Q: The target is a bacterial DUF2922 domain-containing protein.

Target sequence: MAKSLEMTFQTEMGKQTKLSVDSPKEPIDQAAVKAAMEQIIAASAFDGNGGDLVSAKGARLVERNVTDYELV

Starting antibody Fv, numbered sequentially along each chain: VH: QVQLVQSGAEVKKPGASVKVSCKAFGYIFTDSFIHWVRQAPGQGLEWVGWILIILGIINYAQKFQGRVTMTRDTSISTAYMELSRLRSDDTAVYYCARKNTEINAFDIWGQGTMVTVSS VL: DIQMTQSPSSVSASVGDRVTIACRASESSIKGFNWYQQRPGKAPQLLIYAASTLYSGVPSRFSGSGSGTDFTLTINSLQPEDFATYYCQQLLLFPSTFGGGTKLEIK

Predicted structure:
Amino acid sequence: MAKSLEMTFQTEMGKQTKLSVDSPKEPIDQAAVKAAMEQIIAASAFDGNGGDLVSAKGARLVERNVTDYELV
Amino acid sequence: QVQLVQSGAEVKKPGASVKVSCKAFGYIFTDSFIHWVRQAPGQGLEWVGWILIILGIINYAQKFQGRVTMTRDTSISTAYMELSRLRSDDTAVYYCARKNTEINAFDIWGQGTMVTVSS
Amino acid sequence: DIQMTQSPSSVSASVGDRVTIACRASESSIKGFNWYQQRPGKAPQLLIYAASTLYSGVPSRFSGSGSGTDFTLTINSLQPEDFATYYCQQLLLFPSTFGGGTKLEIK
Repeated sequence: MAKSLEMTFQTEMGKQTKLSVDSPKEPIDQAAVKAAMEQIIAASAFDGNGGDLVSAKGARLVERNVTDYELV
Repeated sequence: QVQLVQSGAEVKKPGASVKVSCKAFGYIFTDSFIHWVRQAPGQGLEWVGWILIILGIINYAQKFQGRVTMTRDTSISTAYMELSRLRSDDTAVYYCARKNTEINAFDIWGQGTMVTVSS
Repeated sequence: DIQMTQSPSSVSASVGDRVTIACRASESSIKGFNWYQQRPGKAPQLLIYAASTLYSGVPSRFSGSGSGTDFTLTINSLQPEDFATYYCQQLLLFPSTFGGGTKLEIK
């Protein structure tokens, strides 16, 4: 099952925006994720809804698992 | 001292792929974005995309989506751009550039790699 | 996407002249607004970042200004080494966009 790393940021106007990376290298290095998010914030001149990115709200590793049940 | 050094010129036929390398010297490679910019002969600068080195996070210009792949090898401080299904209008000089996050600008550029696509 | 309209596309001038190059962005972003100089056969080089801040080592005859969507690069008292092509850039996280360029030629 494919996994994705979701990184959530807060904008100047108080909205949230997300950035996702498919099939991240595991195990997840939390320090590297924090550093990446800080670099993205520092480099941000984001001109979308809510202005620039101002802080990291969080990150999570998302995996979809499916188990099929046969109903007789 | 701080520099980006690119691989040499390439000549390709239509339909082929090309992979350009960009080796960093004199700074902490994982503390940077690398951007790729191309310039067709006699034309302006065209942004291709970026890679954030520490996690390999990519963002491509829509025009190149599906044909470009940006990677890096942190063990040798080298970024790569691969462009597939080449056509004659991909003929250009391809530059890598470091984004300096303190000033939000491209402060260091590679010397450029000429890619020629001809039948 | 942000669209950058740079004008003029070329200008012919003499050493000692004052030249102004304009760039209009479809959306406002001073933080990510930069100017680059490209000499023939060379990679671009950073001149000005954040619309008006000179990069280290850039002569004081260069200046940038702008607010809203309108930005200018001014070169006071042109020197022989200033004959090059100039590009404005809007550098956002998504995407980065360059102006079409202004070629400055010696008269």

A: All structures and binding effects discussed here are computed predictions, not measurements.

Q: What does VH N104H do in CDR-H3?

A: Predicted affinity rises, and this mutant becomes the running best. Asparagine only grazes target A43, whereas histidine rests against it, and VH T101 now meets target A42 and A43 too. The ring probably fills space over these small alanines better.

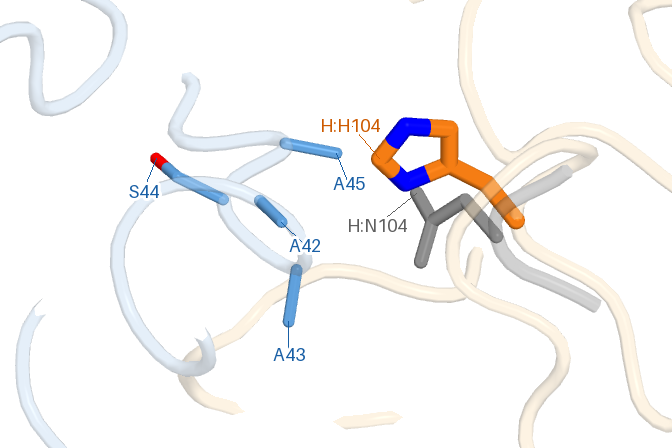
VH N104H beside target A42, A43, S44 and A45, with the old side chain gray, the new one orange and target residues blue. Dashes in these pictures mark polar contacts in a single prediction; some don't hold up in repeat predictions, and the text doesn't count them.

Q: What about VL L93I in CDR-L3?

A: It is computed to be unfavorable, so leucine stays. Leucine lies against target I40; isoleucine loses that contact and only brushes target D47. VL K31 also loses a hydrogen bond to the target S44 backbone. Branching nearer the main chain seems to fit poorly, despite new VH contacts with target A45.

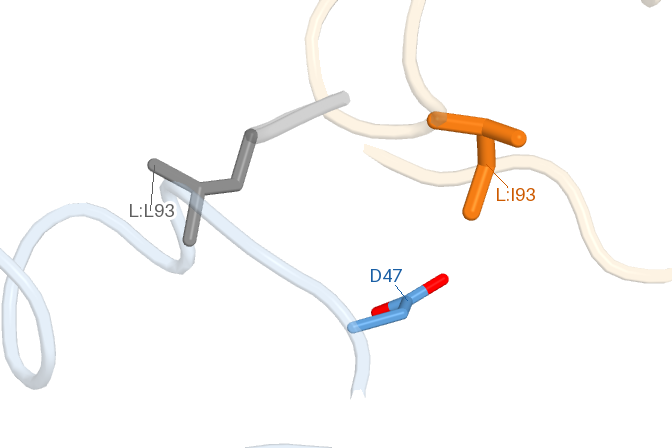
VL L93I near target D47, with the old binder laid onto the new pose.

Q: And the same replacement in CDR-H2, VH L52I?

A: The modelled interaction gets weaker, and leucine is kept. It spans A36, Q39 and I40 on the target helix, while isoleucine reaches only I40. The two are equal in size and both hydrophobic, so shape is the likely difference.

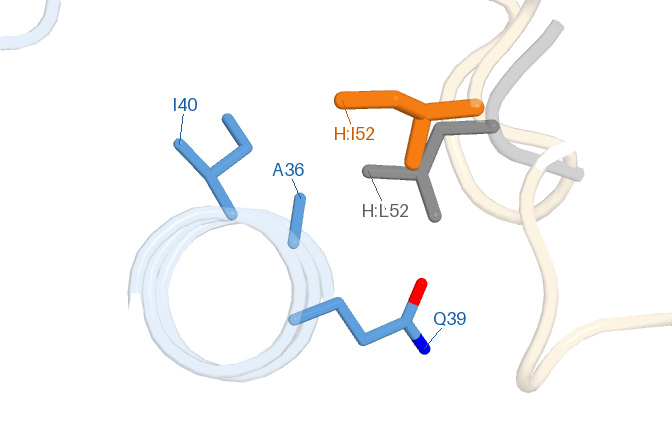
VH L52I with target A36, Q39 and I40.

Q: How does VL K31S fare in CDR-L1?

A: Predicted affinity falls, leaving the running best unchanged. Lysine forms a salt bridge with target D52, hydrogen-bonds to the target S44 backbone and lies along target A45. Serine merely skims target A45 and F46, apparently lacking the reach and charge this loop favors.

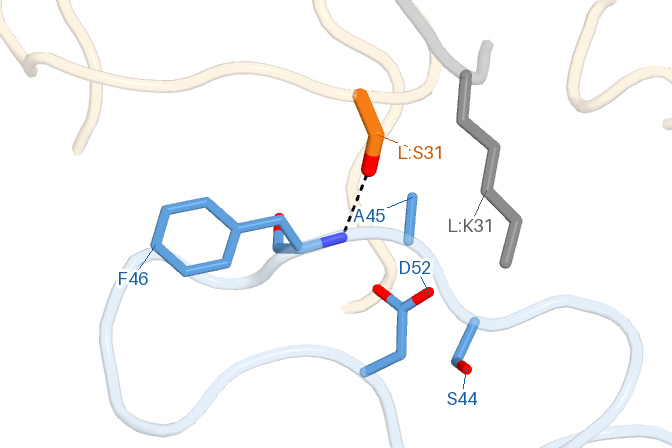
VL K31S with target S44, A45, F46 and D52.

Q: What happens with VH T101Y in CDR-H3?

A: This mutant is computed to be unfavorable and is set aside. Threonine and tyrosine both sit against target A42 and A43, so the contacts do not explain the loss.

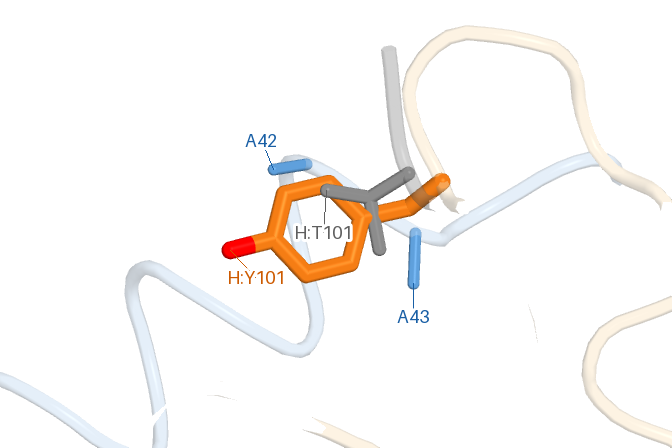
VH T101Y with target A42 and A43.

Q: What is the result for VH L52Y?

A: Predicted affinity falls sharply, so leucine remains. No reliable bound arrangement emerges for this mutant, leaving its contacts unknown. Tyrosine may be too bulky for the space leucine occupies against target A36, Q39 and I40.

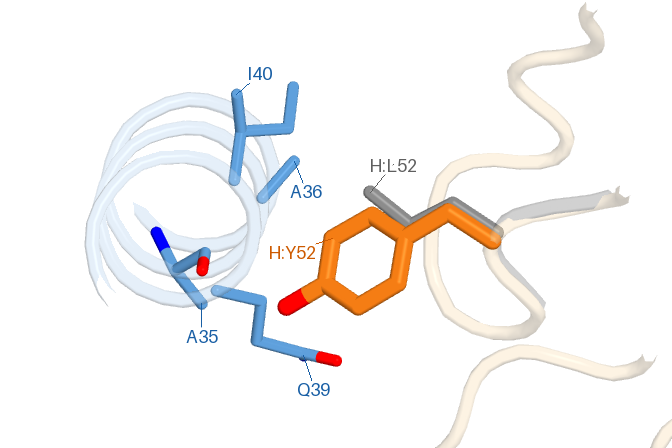
VH L52Y laid onto the earlier design's pose, with target A35, A36, Q39 and I40.

Q: How about VH K99L in CDR-H3?

A: The modelled interaction gets stronger, and the replacement joins VH N104H in the running best. Lysine touches target A43 and hydrogen-bonds to its backbone, while leucine hardly reaches it. However, VH H104 gains a hydrogen bond to the target A42 backbone, and VL L93 meets target F46. The benefit may come from these neighbors, or from no longer holding a charge against a nonpolar patch.

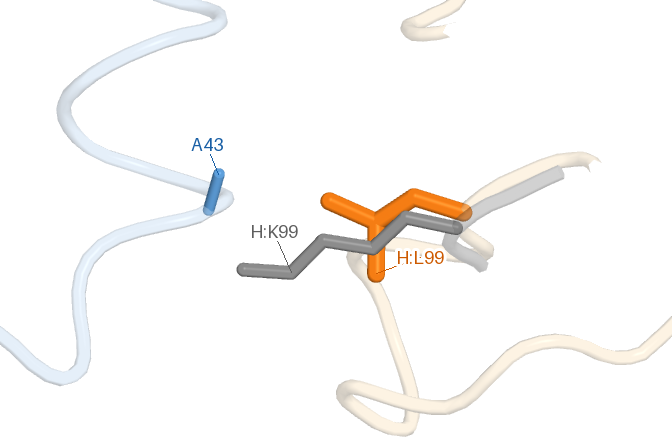
VH K99L with target A43.

Q: What does VH I57Q/VL L91P do, in CDR-H2 and CDR-L3?

A: The pair is computed to be strongly unfavorable, and neither is kept. VH I57 covers target strand residues M7 and V21; glutamine keeps V21 and hydrogen-bonds to the target S20 backbone, but loses M7. At VL 91, proline gives up leucine's faint touch on target A45. The binder shifts, and VL K31 loses its hold on target S44 and A45. Lost hydrophobic cover or a loop constrained by proline could be responsible, but their effects cannot be separated.

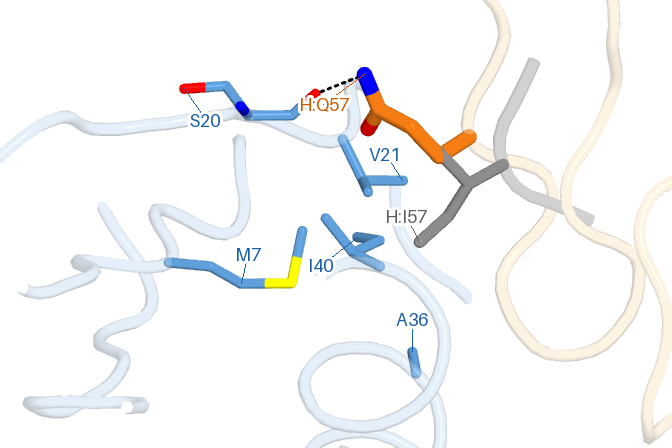
VH I57Q with target M7, S20, V21, A36 and I40.

Q: And VL L92G/P95S, both in CDR-L3?

A: Predicted affinity rises, and both enter the running best. VL L92 rests on target A45 and D47, which glycine only grazes; neither proline nor serine at VL 95 has a steady target contact. Around them, VL I2 and E27 now meet target F46 as VL L93 leaves it, and VH H104 reaches target A45. VL E27 also no longer sits near the like charge of target D47. A more flexible loop may permit this rearrangement, though neither replacement can be credited alone.

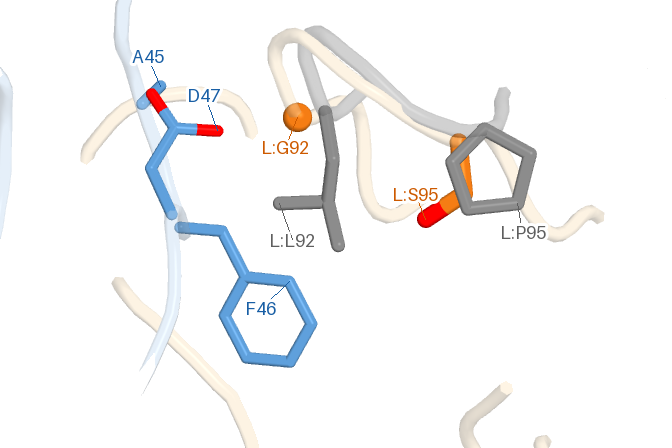
VL L92G/P95S with target A45, F46 and D47.

Q: What comes of VH L52A/VL L93H?

A: The modelled interaction gets much weaker, so both leucines stay. Alanine retains only a trace of contact with target Q39, and nearby VH I54 loses target A32 and A36. In the running best, VL L93 touches target I40 and L53 and hydrogen-bonds through its backbone to target A45 and D47. Histidine keeps L53, but otherwise contacts target F46 and bonds to the backbone of target F46 and G51. Either replacement could contribute, plausibly by loosening the grip on the helix.

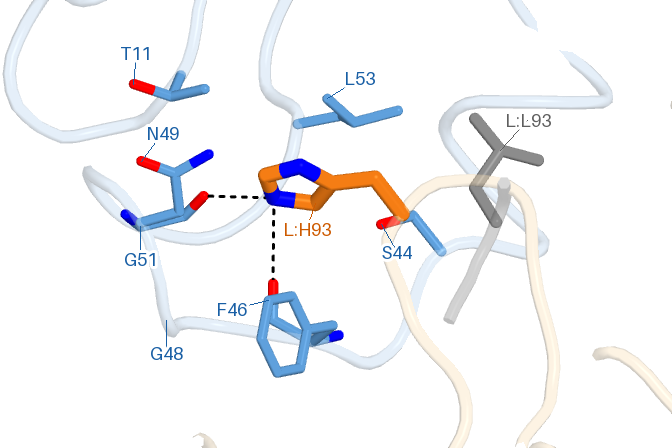
VL L93H near target F46, G51 and L53, with the old binder laid onto the new pose.

Q: What about VL F33L in CDR-L1?

A: Predicted affinity falls, and phenylalanine is retained. Neither side chain steadily touches the target, yet VH H104 loses its bond to target A42, and VL I2 and E27 leave target F46. The ring may support the binding loops from behind.

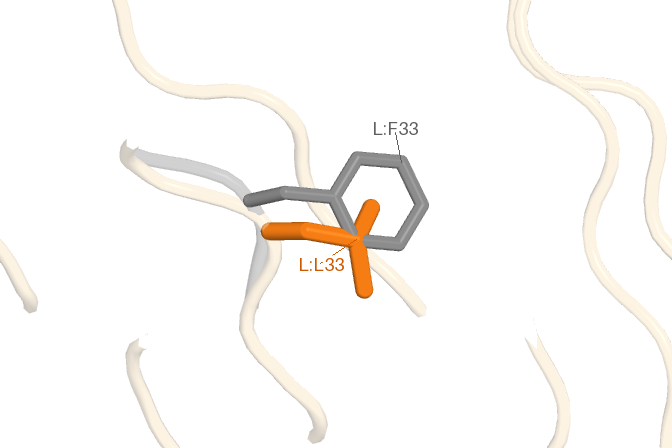
VL F33L, with no target residue close enough to be drawn.

Q: How does VL L93Y compare with the running best?

A: It is computed to be unfavorable and is dropped. Tyrosine lies against target S44, F46, D47 and D52, hydrogen-bonding to the last. It gives up leucine's contacts with target I40 and L53 and the backbone-mediated bonds to target A45 and D47. The new loop contacts apparently do not make up for that anchoring.

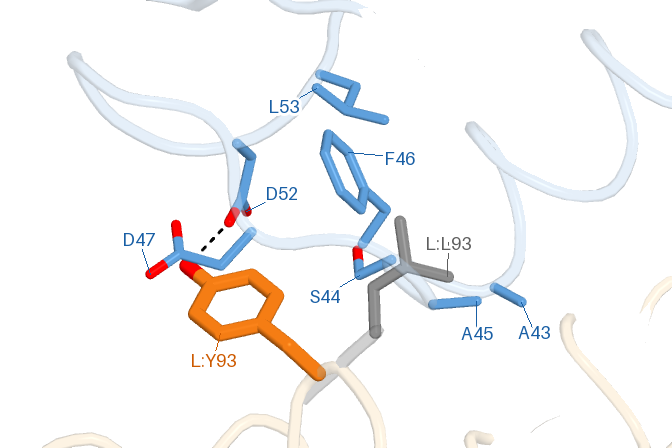
VL L93Y with target S44, F46, D47, D52 and L53.

Q: What does VH D31T do in CDR-H1?

A: Predicted affinity is essentially unchanged, and the running best stands. Both residues only brush target Q39, suggesting that this side chain contributes little.

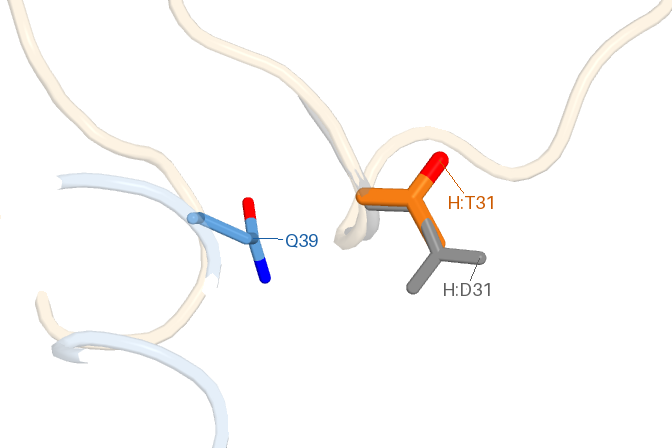
VH D31T with target Q39.

Q: And VH S32Y/I54V, in CDR-H1 and CDR-H2?

A: The modelled interaction holds about level, and neither is adopted. The backbone hydrogen bond from VH S32 to target Q39 dwindles to a light touch with tyrosine, while valine preserves isoleucine's contacts with target A32 and A36. Both may be tolerated, or their effects may cancel.

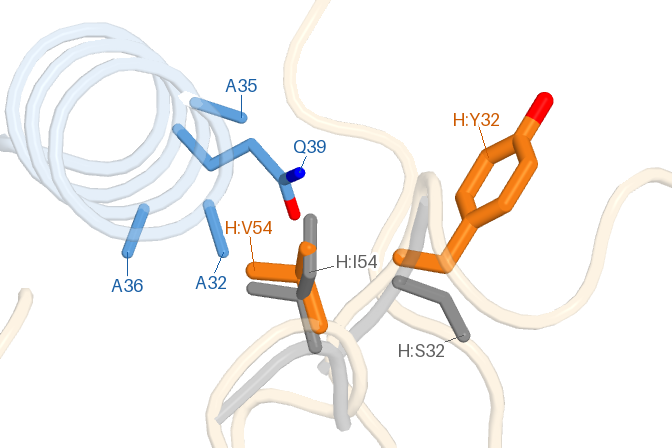
VH S32Y/I54V with target A32, A35, A36 and Q39.

Q: What happens with VH I54E/VL L91I?

A: This mutant is computed to be roughly neutral and is not carried forward. Glutamate still lies against target A32 and A36, perhaps using its nonpolar stem while the charge faces solvent. At VL 91, isoleucine skims target A45 and F46 just as leucine does.

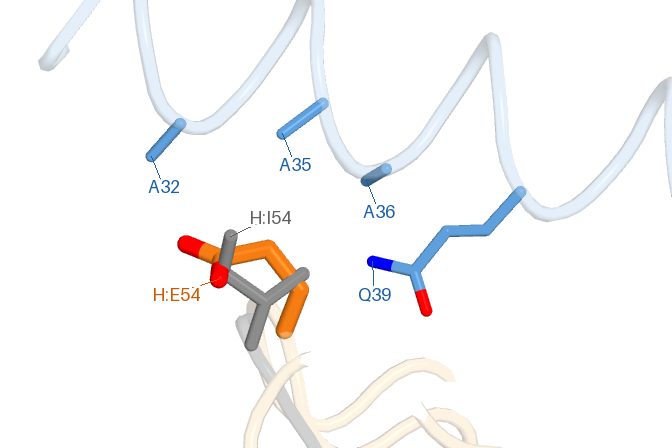
VH I54E with target A32, A35, A36 and Q39.

Q: How does VH S32Y/VL F33L fare?

A: Predicted affinity falls, and the running best stays. Tyrosine again loses the backbone bond to target Q39. VL 33 still has no steady target contact, but the losses at target A42 and F46 seen with VL F33L alone recur, making that replacement the likelier cause.

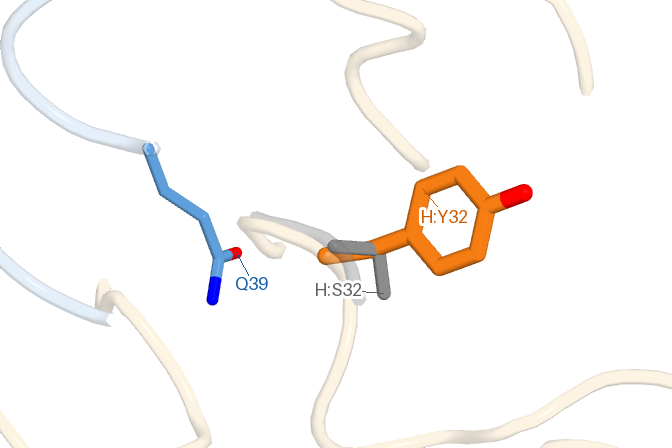
VH S32Y with target Q39.

Q: Which design is best overall?

A: The one carrying VH K99L/N104H and VL L92G/P95S. Its predicted affinity is far above that of the start, and its interface is modelled with confidence.

Its sequence: VH: QVQLVQSGAEVKKPGASVKVSCKAFGYIFTDSFIHWVRQAPGQGLEWVGWILIILGIINYAQKFQGRVTMTRDTSISTAYMELSRLRSDDTAVYYCARLNTEIHAFDIWGQGTMVTVSS VL: DIQMTQSPSSVSASVGDRVTIACRASESSIKGFNWYQQRPGKAPQLLIYAASTLYSGVPSRFSGSGSGTDFTLTINSLQPEDFATYYCQQLGLFSSTFGGGTKLEIK

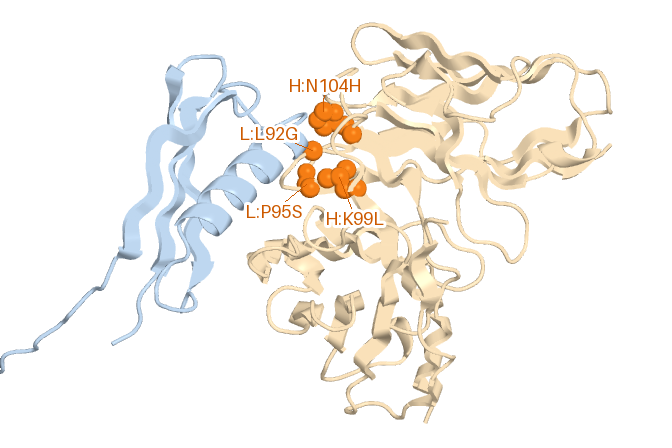
The whole final complex, with the target pale blue, the binder pale orange and the side chains of VH K99L/N104H and VL L92G/P95S as orange spheres.

Q: What does this target want from a binder?

A: The predictions favor well-fitted hydrophobic cover on its helix and strands. Leucine at VH 52 spans target A36, Q39 and I40, flanked by VH F33 and L55, while the VH T30 and S32 backbones bond to Q39. VH I57 covers target M7 and V21, and VL F94 covers target T17 and L19. VH 31 and 54 appear more permissive.

Where the helix runs into the loop, they favor leucine at VH 99, threonine at VH 101 and histidine at VH 104, which bonds to the backbone of target A42 and S44. VL 31 suits a long, positive side chain reaching target D52, and VL 93 suits leucine against target I40 and L53. VL G92 and S95 are favored as a pair, with target F46 met by VL I2, E27 and Q90.

The predictions disfavor isoleucine or tyrosine at VH 52 and VL 93, tyrosine at VH 101, serine at VL 31, and the VH I57Q/VL L91P pair. They also favor keeping the ring of VL F33, even though it makes no steady contact with the target.